# Designing a minibinder for a PqqD family protein

The target is an HPr-rel-A system PqqD family protein from Betaproteobacteria.

Target sequence: MWHLTADTLVYAPASEEAAVIYNTASGDTHLVNALAAQVISLLGSTAASTDILLDRIADQYPAPPDPELLQVLESTLADLHRLDLITETSA

Starting binder: SNNKNWILTIKGFSKKEIKILLEILIKAGLSEEEAEKEAEKRIKAEVKEEIEKIEGDEEEERRGKELMMKFESELAKNQLKKEAEKLN

Every structure and change in binding described here is predicted by computation, not measured.

## Round 1

The starting binder is our first template, the best design so far. Its I7, in strand 1, rests against target L83. Is I7->D likely to make the binder stickier?

No, predicted binding is about unchanged, and the template stays. Aspartate finds no steady partner, which suggests that the hydrophobic contact contributes little.

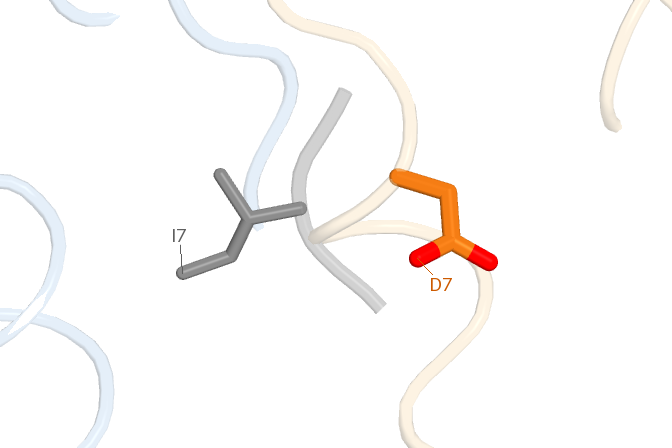
I7->D with the old binder overlaid on the new pose, the old side chain gray and the new orange; target residues, blue in other close-ups, are too distant to appear. The close-ups each come from a single predicted structure, whose polar contacts are dashed; some don't hold up in repeat predictions, and the text doesn't count them.

## Round 2

What does I7->V, which shortens that same side chain against target L83, do to affinity?

It leaves predicted affinity about where it was, so I7 remains. Valine touches target V32 as well as L83, but this position seems tolerant of quite different side chains.

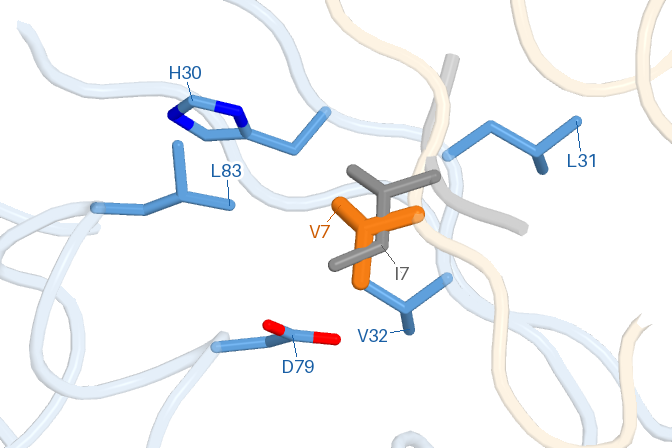
I7->V beside target H30, L31, V32, D79 and L83.

## Round 3

Binder E72, in helix 3, forms a hydrogen bond with target T29. How would you describe the impact of E72->Q on binding?

Positive, by prediction, and the edit joins the template. Glutamine keeps the hydrogen bond, although binder L67 loses touch with target A18, and binder K70 with target Y11. A neutral side chain probably costs less than a charged one to shield from water here.

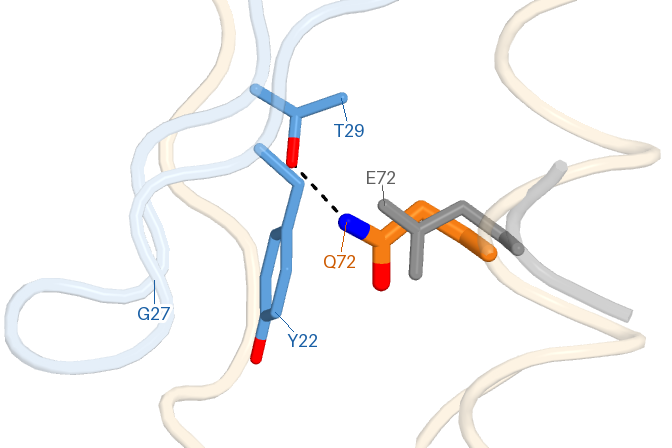
E72->Q with target Y22, G27 and T29.

## Round 4

Binder L8, in strand 1, lies against target L31 and pairs with its backbone. Binder G12, in a loop, makes a backbone hydrogen bond with target G27. True or false: L8->Y/G12->P strengthens binding?

True, predicted binding improves, and both edits carry forward. Tyrosine preserves leucine's interactions, while proline, which lacks a backbone NH, has no steady target contact. Binder F13 and S14 let go of target Y22 and S26, while binder N5 and I7 reach target S75 and L80. The ring may cover L31 better, or proline may stiffen the loop, but their effects cannot be separated.

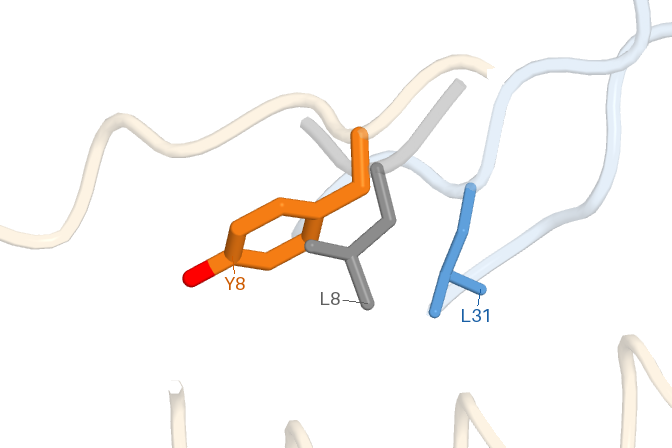
L8->Y next to target L31.

## Round 5

Binder E58 sits in a loop with no steady target contact. What is the expected effect of E58->S?

It is expected to enhance binding, and S58 enters the template. Serine has no steady partner either, so direct contacts do not explain the gain. Binder E60 now meets target N33, and binder N5 loses its bond to target S75. Removing a negative charge may help against this acidic target.

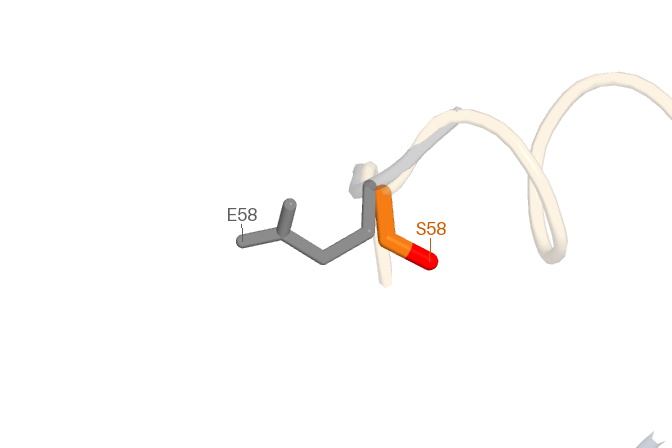
E58->S, with no target residue near enough to show.

## Round 6

In helix 3, binder L67 touches target Y11, P13 and E16, while binder M68 lies across target V20, T29, H30 and L31. Does L67->Y/M68->F make the binder stick better?

No, modelled binding is far worse, and neither edit is kept. Y67 trades contact with target E16 for a hydrogen bond to E17, and F68 retains only target V20 and T29. Binder K11 also leaves target S26 and G27. Adjacent aromatic rings may be too bulky for the helix to sit well.

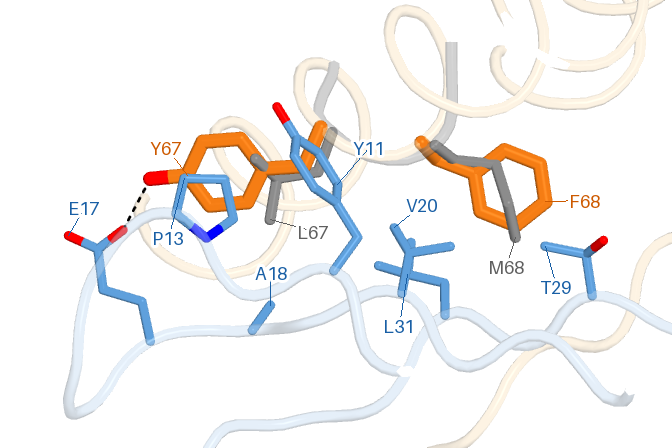
L67->Y/M68->F among target Y11, P13, E17, V20, T29 and L31.

## Round 7

Binder M68 still covers target V20 and T29 through L31, and farther along helix 3, L75 leans on target Y22. Is M68->S/L75->F likely to make the binder stickier?

No, it is predicted to be far less sticky, so the template stands. The binder cannot be placed reliably, leaving no new contacts to interpret. Serine may leave a hydrophobic patch unfilled, or phenylalanine may crowd its neighbours.

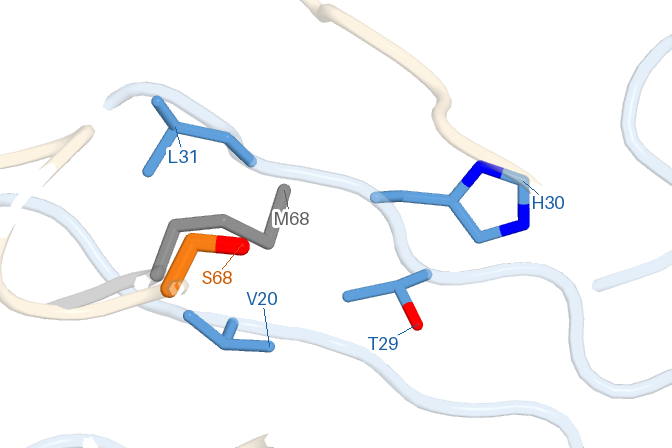
M68->S with target V20, T29, H30 and L31.

## Round 8

Binder G64 only grazes target A18 and L31, whereas F71, on the same helix, nestles among target Y11, V20, Y22 and T29. What does G64->L/F71->V do to affinity?

It lowers predicted affinity sharply, and the pair is dropped. Again no trustworthy arrangement of the complex emerges. Leucine might not fit where glycine sat, and valine probably cannot fill the space of an aromatic ring.

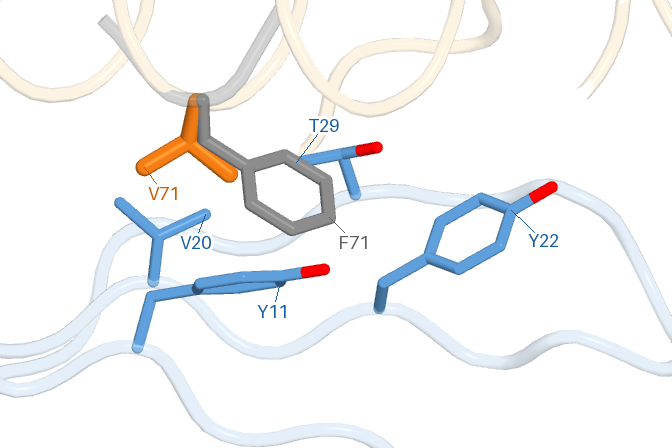
F71->V amid target Y11, V20, Y22 and T29.

## Round 9

Binder K4, in the opening loop, has a backbone hydrogen bond to target N33, and binder K65, in helix 3, just brushes target L31. How would you describe the impact of K4->D/K65->M?

Negligible, according to the prediction, and the template keeps both lysines. D4 retains the bond and M65 remains marginal, though binder N5 loses a hydrogen bond to target D79. Neither lysine side chain appears to do much at the interface.

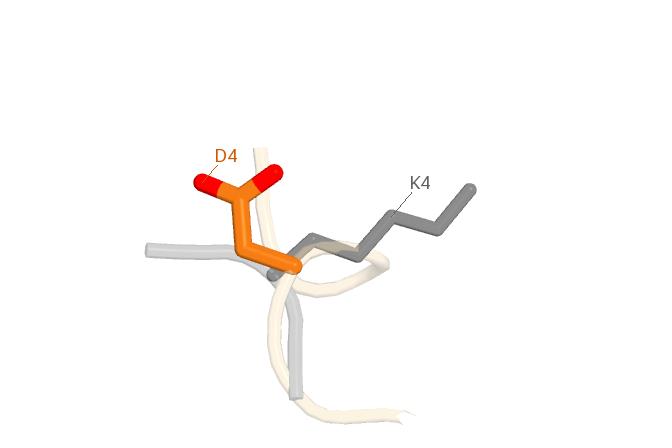
K4->D, with no target residue within drawing distance.

## Round 10

Binder M68 spans target V20, T29, H30 and L31. A helical turn away, Q72 both touches target T29 and hydrogen-bonds to it. True or false: M68->L/Q72->L strengthens binding?

True, computed binding improves, and the template takes both leucines. L68 sits against target V20 and L31, and L72 against target T29 without the hydrogen bond. Leucine favors helices and may suit these nonpolar surfaces, including threonine's methyl group, though neither edit can claim the gain alone.

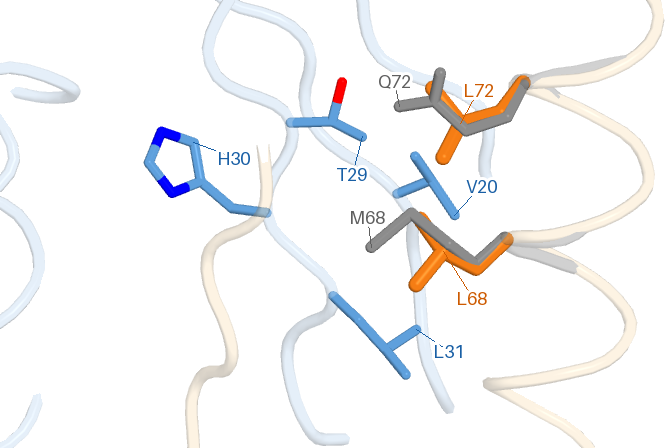
M68->L/Q72->L facing target V20, T29, H30 and L31.

## Round 11

Binder Y8 pairs with the backbone of target L31 and also packs against that residue. What effect would you expect from Y8->Q?

It is expected to diminish binding greatly, so tyrosine stays. Glutamine keeps the backbone bond but loses the packing, and binder I7 and E60 part from target L80 and N33. Since both leucine and tyrosine cover L31, strand pairing seems to need the support of a sizeable hydrophobic surface here.

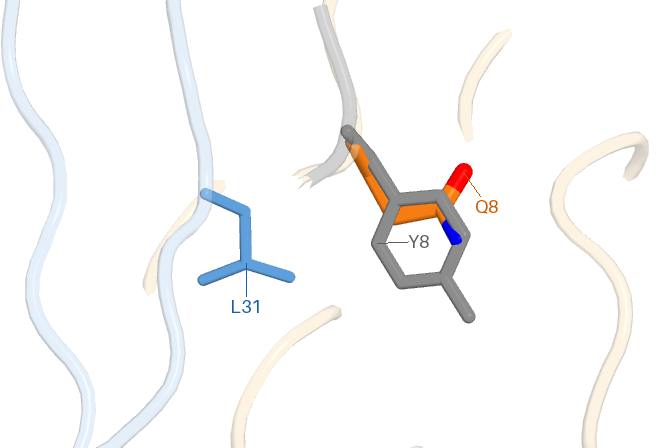
Y8->Q alongside target L31.

## Round 12

Target T29 is held by a backbone hydrogen bond from binder I10, in strand 1, and by packing from binder L72. Does I10->V/L72->A make the binder stick better?

No, predicted binding becomes much worse, and the template is unchanged. V10 keeps the bond and adds packing against T29, but A72 has no steady contact, and binder K11 slips off target S26 and G27. Alanine may be too short to bridge the gap, although valine could share the blame.

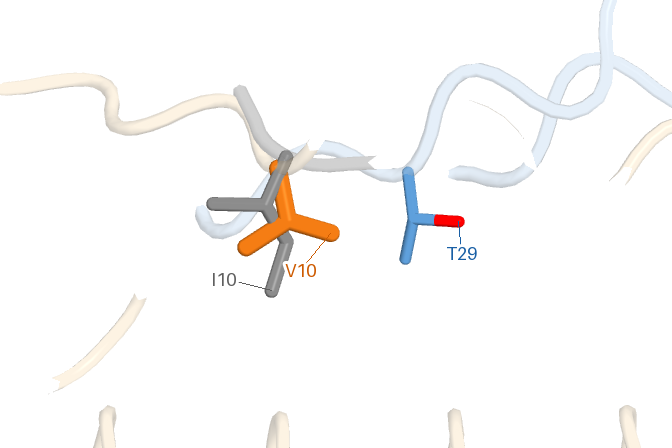
I10->V beside target T29.

## Round 13

Binder E60, in helix 3, touches target N33 and the like-charged E17, and hydrogen-bonds to the backbone of target A34. Binder F71 contacts target Y11, V20, Y22 and T29. Is E60->V/F71->V likely to make the binder stickier?

No, it is predicted to be less sticky, and both edits are set aside. V60 touches only target E17, and V71 no longer reaches target Y22 or T29. The lost contacts plausibly outweigh any relief from charge repulsion. Both designs containing V71 fare poorly, but neither tests it alone.

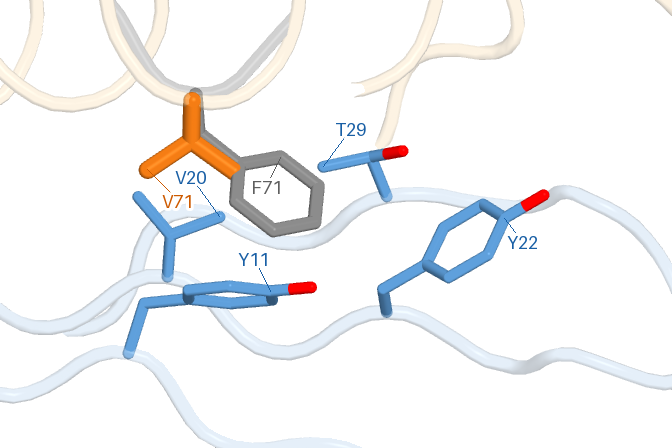
F71->V shown with target Y11, V20, Y22 and T29.

## Round 14

Binder N5, in the opening loop, now hydrogen-bonds to target T76, while binder L72 rests on target T29. What does N5->T/L72->Y do to affinity?

It lowers modelled affinity a great deal, so the template holds. T5 merely skims target N33. Y72 both touches and hydrogen-bonds to target T29, but binder T9 and E60 lose contact with target D28 and N33. Either the lost bond to T76 or the bulk of tyrosine could be responsible.

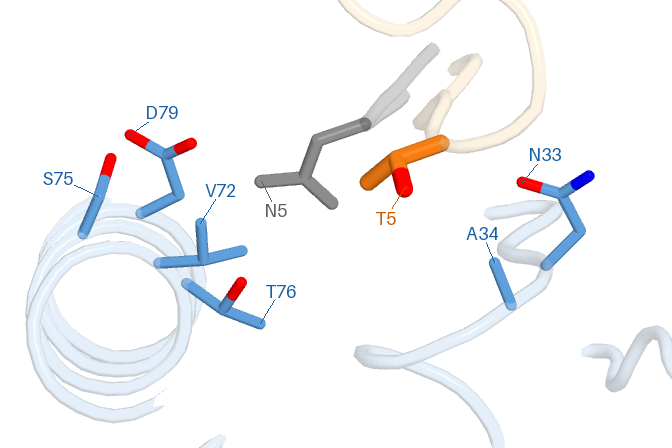
N5->T with target N33, A34, V72, S75, T76 and D79.

## Round 15

Binder K11, in the loop after strand 1, hydrogen-bonds to the backbone of target S26 and lies against G27. How would you describe the impact of K11->R?

Negligible in the prediction, and lysine is retained. Arginine preserves those interactions and also touches target D28. Either long, positive side chain apparently serves.

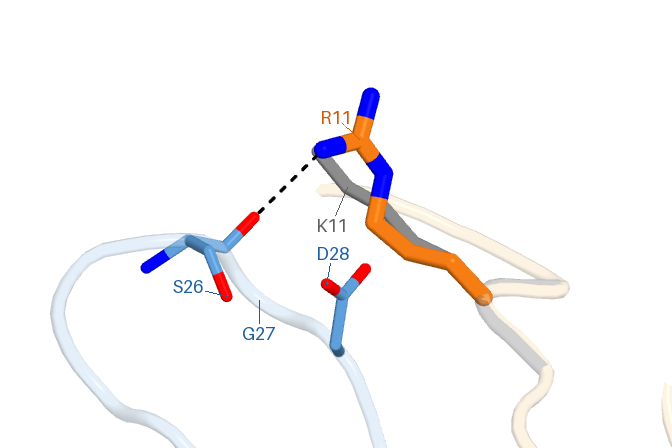
K11->R near target S26, G27 and D28.

## Round 16

Binder E60 sits close to the negative charge of target E17 while engaging target N33 and the A34 backbone. Binder K65 has only a glancing contact with target L31. True or false: E60->R/K65->E strengthens binding?

False; predicted binding gets far weaker, and the pair is discarded. R60 forms a salt bridge with target E17 but gives up N33 and A34, while E65 stays peripheral. Binder I7, T9 and F71 also lose some packing. The salt bridge may not repay those losses, or the new acid at position 65 may be unfavorable itself.

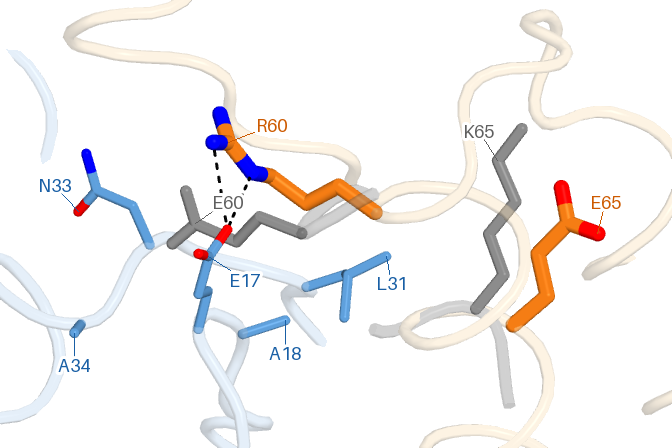
E60->R/K65->E with target E17, A18, L31, N33 and A34.

## The final design and what the target wants

The best design is the template from round 10. It carries L8->Y/G12->P/E58->S/M68->L/E72->L and is predicted to bind far better than the start, with a confidently modelled interface.

Final binder: SNNKNWIYTIKPFSKKEIKILLEILIKAGLSEEEAEKEAEKRIKAEVKEEIEKIEGDSEEERRGKELLMKFLSELAKNQLKKEAEKLN

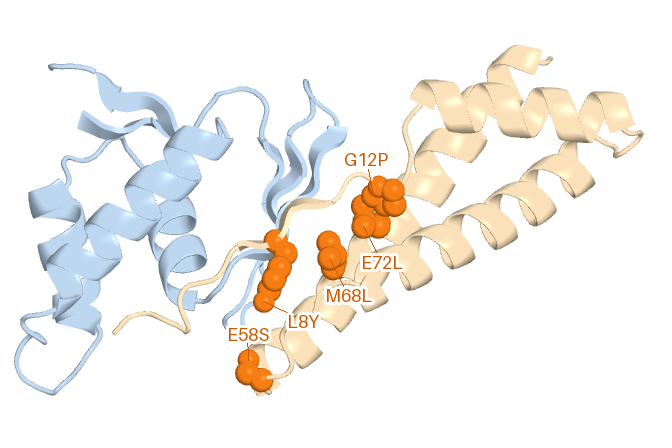
The whole final complex, with the target pale blue, the binder pale orange and side chains that differ from the start as orange spheres.

The predictions favor a binder whose backbone pairs with the target's, joining binder W6, Y8 and I10 to target N33, L31 and T29. Binder position 8 needs a side chain that covers target L31, as tyrosine does and glutamine does not. Position 7 is forgiving, position 11 accepts lysine or arginine, and position 58 does better with serine than with glutamate.

Alongside that strand, the predictions favor a hydrophobic face on helix 3, with binder L67, L68, F71, L72 and L75 covering the surface around target Y11, V20, Y22, T29 and L31. Position 72 does best with an uncharged, medium-sized side chain. At the edges, the best design keeps polar links from binder N5, E60 and R63 to target T76, A34 and E16, respectively.

The remaining cautions come from paired edits, so they are less certain for any one position. The predictions disfavor designs with tiny or aromatic residues at binder positions 68 and 72, with valine in place of the ring at 71, or with position 60 stripped of its hold on target N33 and A34.